Designing a minibinder against a Bacillales hydrolase

Target hydrolase: MGFDILLYGKDNTIVEFYELNQSLHNEIFNANKLWRSYQELRKMSEYYRTDEEYIGSSLINLIEDLKKYKMFISKNKQVEYQEFIDKISNPQIFKISVGSD

Starting binder: MAKKLRVVWNPTDYTVRAEFSEENVRRVLGELLKNEDVASIEFERDSPNDFVQRMYNADGTLKVYARVFRGKDGNSLKIRILRRVEEEVDQ

Computed backbone of the complex, before any changes:
């Protein structure tokens, strides 16, 4: 299932969205449980129950969590994982909304 | 000064009383999106609990993106539709 992330510009319009598919989500939040040590990243762990907003310092910290966590992502998912980071790191993005609904 | 356009996505959310099934999802999305002027449509079951419909302009750009989730009570569909809009920006 897609884990759709809405990317907002500074005027609070949705300028982009990103599908975080279930395969990549499972890769991040797998049984290794190391993701639990990443304060902002771990908030996205419930695929069907996540309802989070990242703005300001929390968005910055999420991006840093993702960068630090990259070493745990399997080789065949590295490109897709980096594309996710790049999408939410765009300087035009001021806020993201993460959730199934 | 040259006109500059940007893409934004207009969201619309619905909750519809219906059982979660491919037949019902196709029917409900068909009704909600019947007036969209698109060149092609892709529909897929993305997981046991959701469907996605992507609708494209003739040039291949995505115009409409719709995701339908199984509602928590099992008798409703939770729907998010994102429509692509081009709008002018101030320079």
């Amino acid at each position: 299932m897609g884990f759709d992330i809405l990317l907002y510009g500074k005027d609070n319009t949705i300028v982009e969205f990103y599908e975080l598919n279930q395969s990549l989500h499972n890769e991040i939040f797998n049984a290794n449980k190391l993701w639990r040590s990443y304060q902002e990243l771990r908030k996205m762990s419930e695929y069907y129950r996540t309802d989070e907003e990242y703005i300001g310092s929390s968005l910055i910290n999420l991006i840093e969590d993702l960068k630090k966590y990259k070493m745990f992502i399997s080789k065949n998912k590295q490109v897709e994982y980096q594309e996710f980071i790049d999408k939410i790191s765009n300087p035009q993005i001021f806020k993201i909304s993460v959730g199934s609904d | 000064m040259a006109k500059k356009l940007r893409v934004v996505w207009n969201p619309t959310d619905y909750t519809v009383r219906a059982e979660f099934s491919e037949e019902n999802v196709r029917r409900v999305l068909g009704e909600l999106l019947k007036n969209e002027d698109v060149a092609s449509i892709e529909f897929e079951r993305d997981s046991p609990n959701d469907f996605v419909q992507r609708m494209y302009n003739a040039d291949g750009t995505l115009k409409v993106y719709a995701r339908v989730f199984r509602g928590k009570d099992g008798n409703s569909l939770k729907i998010r539709i994102l429509r692509r809009v081009e709008e002018e920006v101030d320079q």

All structures and changes in binding described here are computed, not measured.

What does the binder variant S47M/L62I/Y65H/F69R do? It brings a predicted gain and becomes the reference. On the fourth strand, H65 retains the tyrosine's contacts with target D4 and F17 but loses target E19, while R69 stays against target S100. The loop residues M47 and I62 give up contacts with target M1 and F17, respectively. These changes do not explain the gain, and no single mutation can be credited.

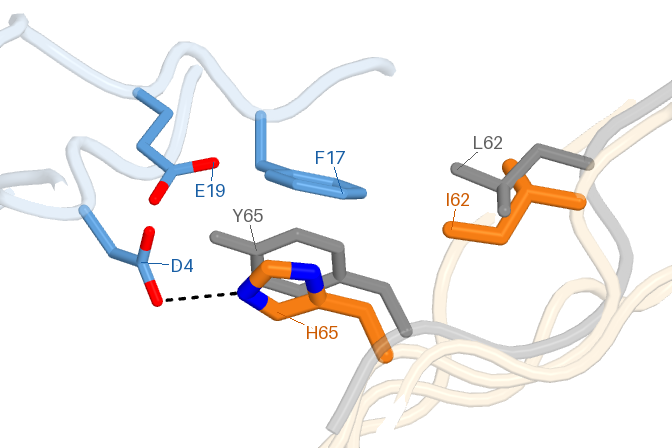
Y65H and L62I near target D4, F17 and E19, with old side chains gray, new ones orange and target residues blue. The close-ups each come from a single predicted structure, whose polar contacts are dashed; the text follows the consensus of the predictions, so the two can differ.

How does R67N compare? It is expected to reduce affinity sharply. The fourth-strand arginine forms salt bridges with target D4 and E19 and a hydrogen bond to the target G2 backbone. Short, neutral asparagine hardly reaches the target, suggesting that this acidic patch calls for length and positive charge.

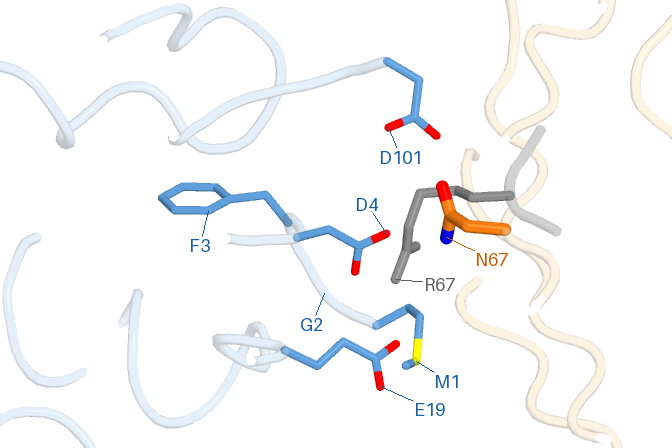
R67N near target M1, G2, D4 and E19.

What about P11Q/K78R? The pair outperforms in silico and becomes the reference. Where K78 has no lasting contact, R78 on the fifth strand lies against target M1 and D101 and hydrogen-bonds to the latter's backbone. Q11 loosens the proline's contact with target I14, while binder M47 settles against target Q22, Y47 and Y48. Arginine's reach may help, though its effect is not isolated.

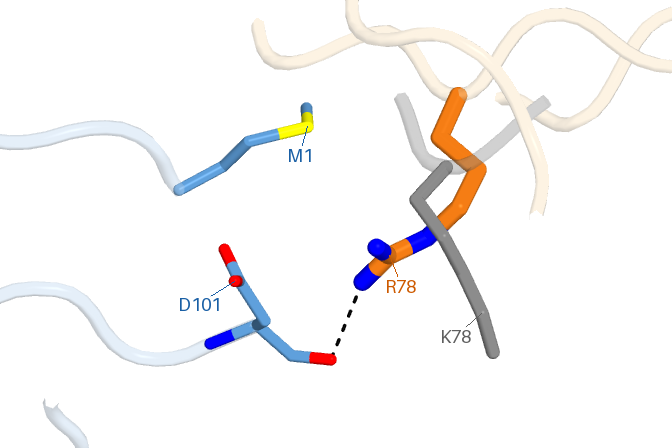
K78R with target M1 and D101.

How does M47G/N49D/R54K/H65F fare? The result is a predicted loss. Glycine removes the loop's contacts with target Q22, Y47 and Y48, and D49 drifts from target Y48. K54 preserves the salt bridge to target E19, but phenylalanine cannot make the hydrogen bonds H65 now forms with target D4 and E19. Either the loop or the strand changes could be responsible.

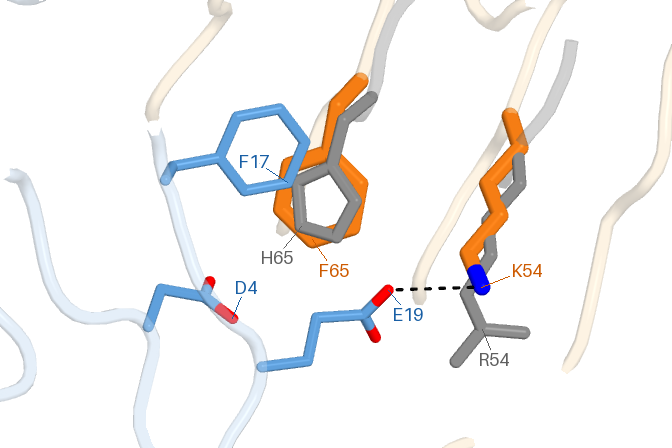
H65F and R54K with target D4, F17 and E19.

What follows from R80D? It is predicted to be severely damaging, and the complex cannot be modelled reliably. The fifth-strand arginine rests against target M1 and hydrogen-bonds to the target S100 backbone. Aspartate lacks its reach and hydrogen-bond donors, and probably clashes in charge with nearby target D4.

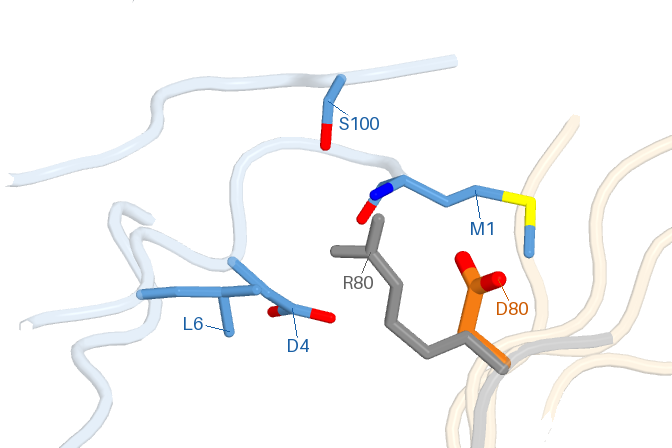
R80D laid onto the reference pose, near target M1, D4, L6 and S100.

And Q11L/I41T/M47S/D50S? This variant underperforms in silico. L11 gains a hydrophobic contact with target I14, while T41 and S50 sit off the interface. Serine is too small to cover target Q22, Y47 and Y48 as M47 does, a plausible source of the loss.

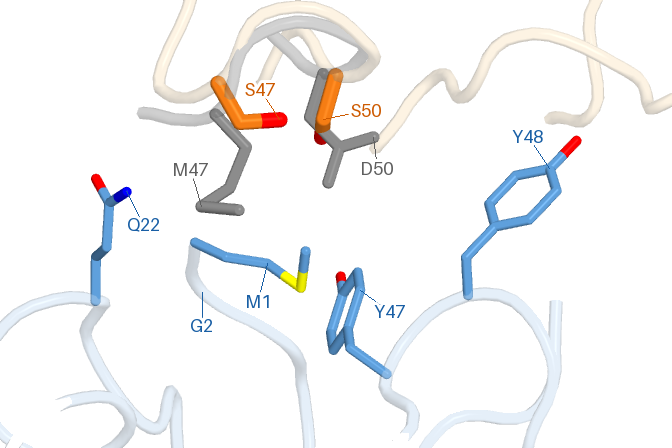
M47S and D50S near target M1, Q22, Y47 and Y48.

What is the effect of W9Y/Q11R/D46L/D50H? It is predicted to be deleterious. On the first strand, Y9 keeps the tryptophan's backbone pairing with target I14 and its contacts through target F17. R11 adds a salt bridge to target D101, L46 meets target M1 and G2, and H50 stays peripheral. However, binder M47 leaves target Q22 and Y47, so the new contacts may come at the cost of rearranging its loop.

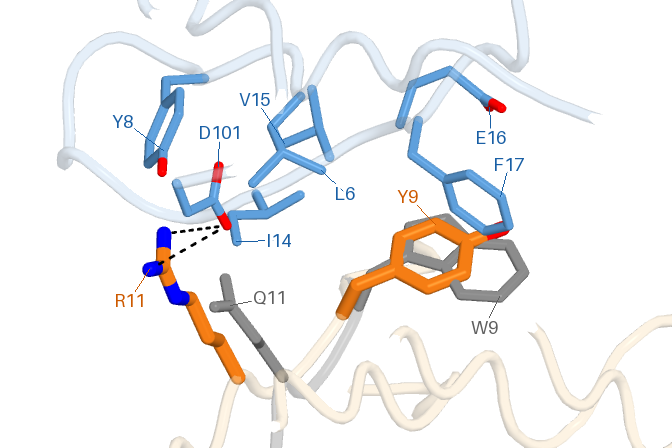
W9Y and Q11R near target I14, E16, F17 and D101.

Where does R54I/R67Q/R80M/L82E lead? To a large predicted loss, with no dependable model of the complex. It removes the salt bridges from R54 to target E19 and from R67 to target D4, along with R80's hydrogen bond. It also puts a charge where L82 meets the hydrophobic target residues L6 and F17. Any of these could be costly.

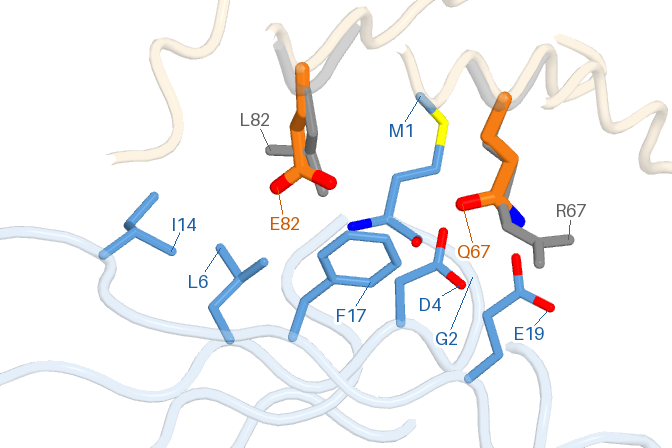
R67Q and L82E laid onto the reference pose, near target D4, L6, F17 and E19.

What happens with N49F/H65Y? The pair is expected to reduce affinity. Y65 reproduces the histidine's contacts with target D4, F17 and E19. F49 still touches target Y48, but the backbone hydrogen bond made by N49 disappears. That may matter, although the contacts otherwise explain little.

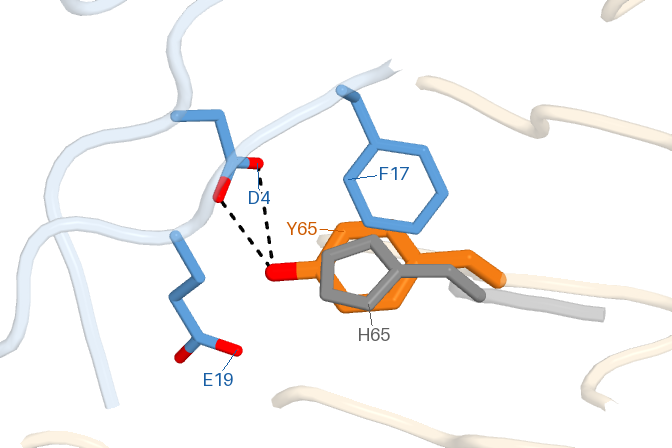
H65Y with target D4, F17 and E19.

How does V8T/W9F/R45Q/M47S perform? It underperforms in silico. F9 preserves the tryptophan's contacts, T8 only skims the target, and position 45 stays clear of it. S47 hydrogen-bonds to the target M1 backbone but abandons target Q22, Y47 and Y48, again hinting that methionine's bulk is useful.

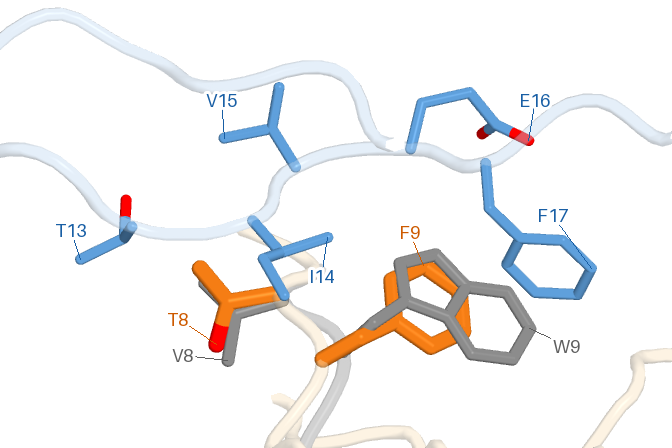
W9F and V8T beside target T13 through F17.

What does Q53L do? It produces a large predicted loss, although neither side chain at this third-strand position holds a contact with the target. Elsewhere, binder R78 slips away from target M1 and D101, and binder H65 loses some contact with target D4. The effect is presumably indirect, perhaps through the shape of the binder's sheet.

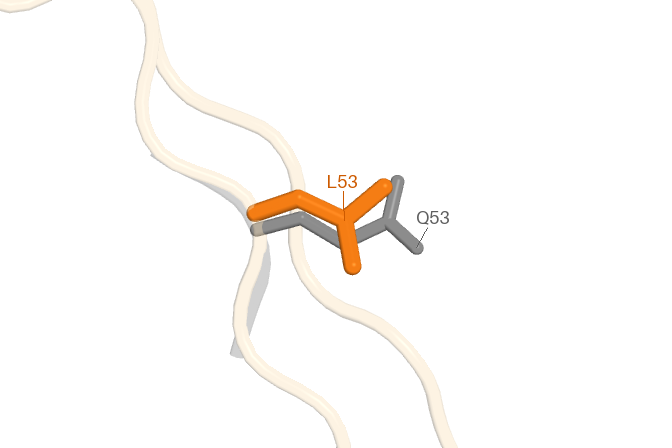
Q53L, with no target residue close enough to draw.

How about D46N/R54Y/H65D/R67K? The variant is predicted to be highly deleterious, and its placement on the target is uncertain. D46 contributes little contact, but Y54 cannot keep the salt bridge to target E19, and K67 lacks arginine's broad charged group. D65 would set a negative charge beside target D4 and E19, where repulsion is likely.

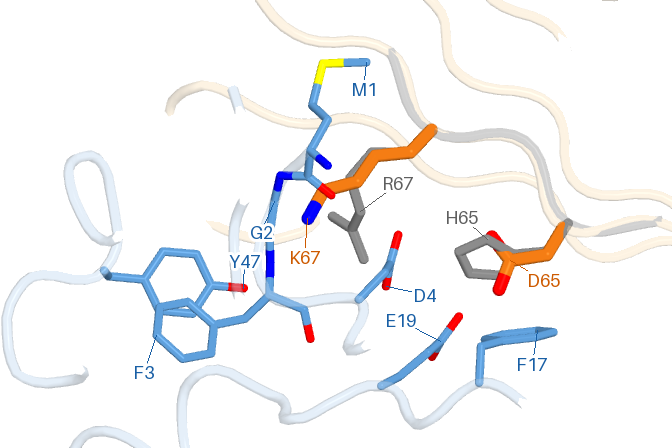
R67K and H65D laid onto the reference pose, near target D4, F17 and E19.

What comes of R67E/R78I? Affinity is expected to fall steeply, and no convincing complex emerges. Glutamate replaces an attraction to target D4 with probable repulsion, while isoleucine's side chain cannot hydrogen-bond to target D101. Both changes take positive charge from a surface facing acidic residues.

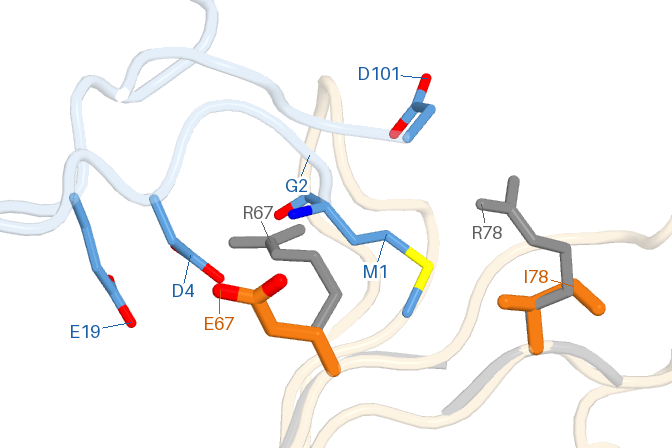
R67E and R78I laid onto the reference pose, near target M1, D4, E19 and D101.

And M47N/H65K? This pair underperforms badly in silico. K65 forms salt bridges with target D4 and E19, but neighboring binder R67 loses contacts with target M1 and D4. N47 retains only target Y48 of methionine's partners. The lysine may compete with R67, so added salt bridges need not mean a net gain.

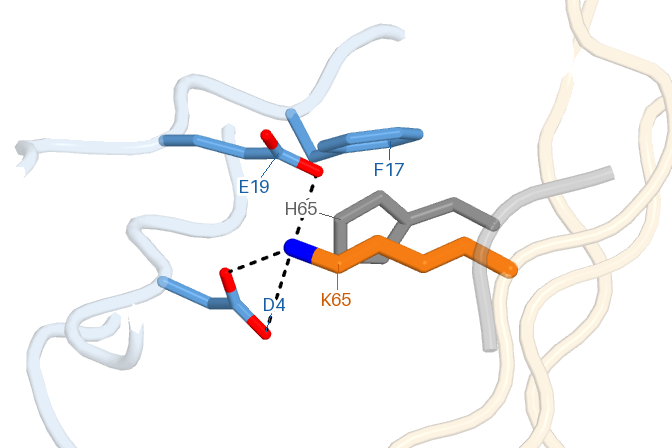
H65K with target D4, F17 and E19.

What results from R6N/W9I/D50F/H65Q? It is predicted to be very damaging, leaving the binding mode unresolved. N6 cannot keep the first strand's salt bridge to target D11. I9 and Q65 remove rings that lie against target F17, while F50 adds bulk at the margin. Their individual effects cannot be separated.

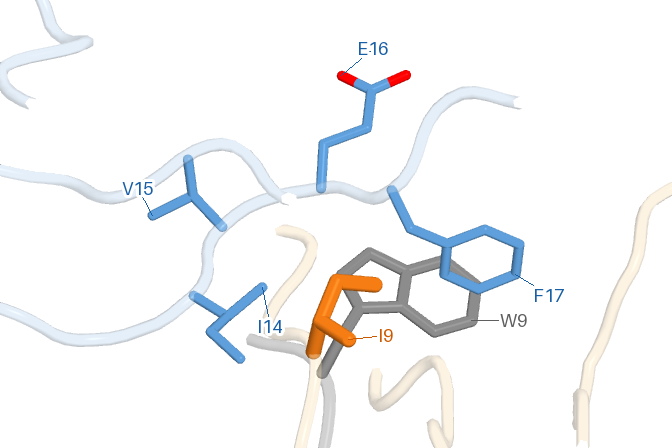
W9I beside target I14, V15, E16 and F17.

How does Q11F/R69W turn out? It gives a predicted loss. F11 makes closer contact with target L6 and I14, but W69 keeps target M1 while losing the arginine's contact with target Y48. Binder R67 and R78 also withdraw from target M1, suggesting that the bulky ring may disturb its neighbors.

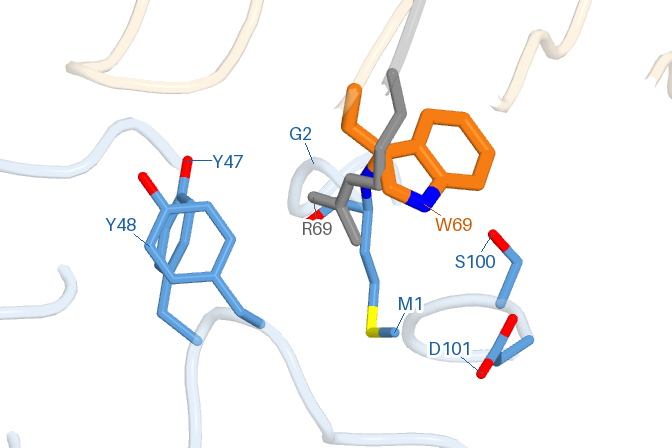
R69W near target M1, Y48, S100 and D101.

What does V8T do alone? It is predicted to be advantageous and becomes the reference. Like valine, threonine only grazes target T13 and I14, while binder R80 gains a hydrogen bond to the target M1 backbone. Threonine suits a strand and is more polar, but the contacts offer no direct explanation. The earlier loss with V8T therefore probably came from its companion mutations.

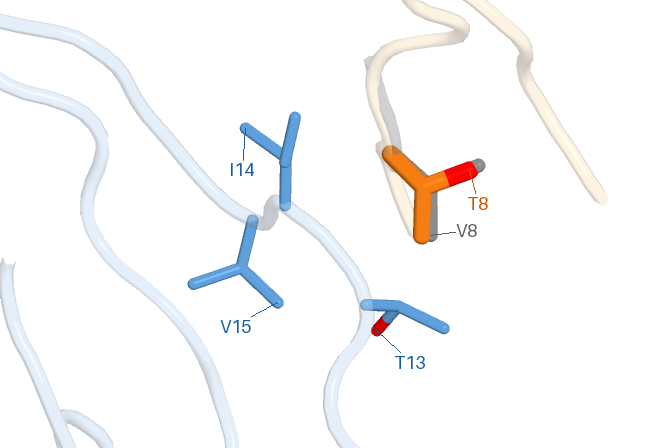
V8T beside target T13, I14 and V15.

What is the outcome of R6K/N49F/R78Y/L82I? It is expected to reduce affinity greatly. K6 loses the salt bridge to target D11 and the hydrogen bond to target T13, and Y78 lets go of target M1 and D101. F49 and I82 keep their predecessors' partners, though binder M47 shifts from its site. The missing arginines are plausible causes.

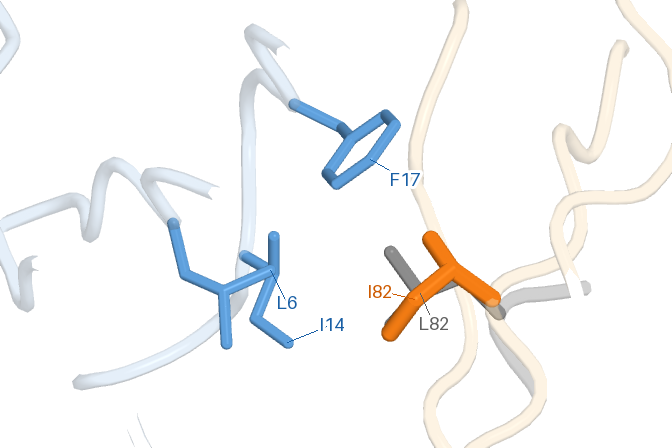
L82I with target L6, I14 and F17.

How does R80K compare with the reference? It is predicted to be strongly deleterious, despite keeping the charge. Arginine lies against target M1 and hydrogen-bonds to its backbone, whereas lysine merely brushes target D101. Binder R69 also loses target M1 and Y48. Together with R80D, this suggests that arginine's shape and hydrogen bonding matter beyond charge alone.

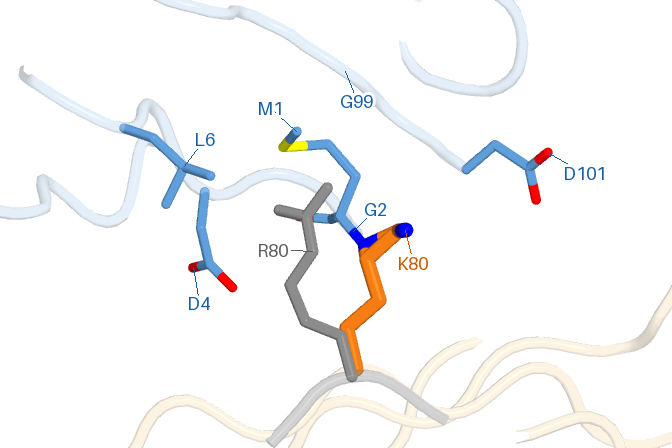
R80K near target M1, G2, D4 and D101.

The best design overall is thus V8T/P11Q/S47M/L62I/Y65H/F69R/K78R, with a large predicted gain over the start and a confidently modelled interface.

Final binder: MAKKLRVTWNQTDYTVRAEFSEENVRRVLGELLKNEDVASIEFERDMPNDFVQRMYNADGTIKVHARVRRGKDGNSLRIRILRRVEEEVDQ

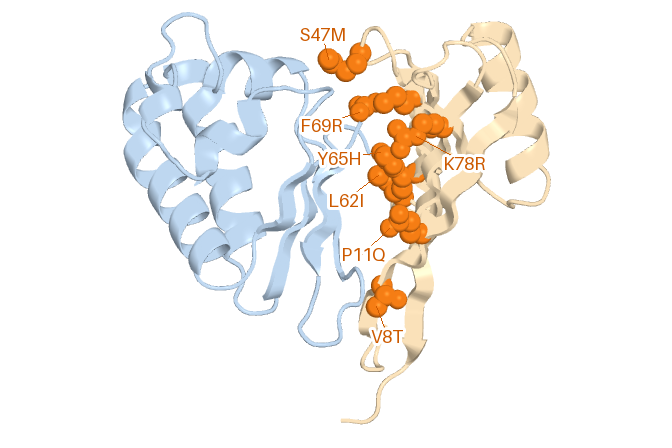
The final complex, with the target pale blue, the binder pale orange and the changed side chains as orange spheres.

The predictions favor a positively charged sheet facing this target's acidic residues and N-terminus. The clearest preferences are binder R67, which pairs with target D4, and binder R80, which holds target M1. With evidence only from combined mutations and contacts, they also favor binder R6, R54 and R78 opposite target D11, E19 and D101, respectively, and binder R69 against target M1 and Y48.

Around target F17, the favored binder has an aromatic W9 whose backbone pairs with target I14, a hydrophobic L82 that also covers target L6, and a ring capable of hydrogen bonding at 65, preferably histidine. A long, nonpolar M47 suits target Q22, Y47 and Y48, with binder N49 alongside. Binder T8 and Q53 are preferred despite little or no direct contact.

The predictions argue against acidic side chains near target D4 and E19, against shrinking binder position 47, and against treating lysine as interchangeable with arginine. They also disfavor adding contacts at the expense of the arginines already gathered around target M1.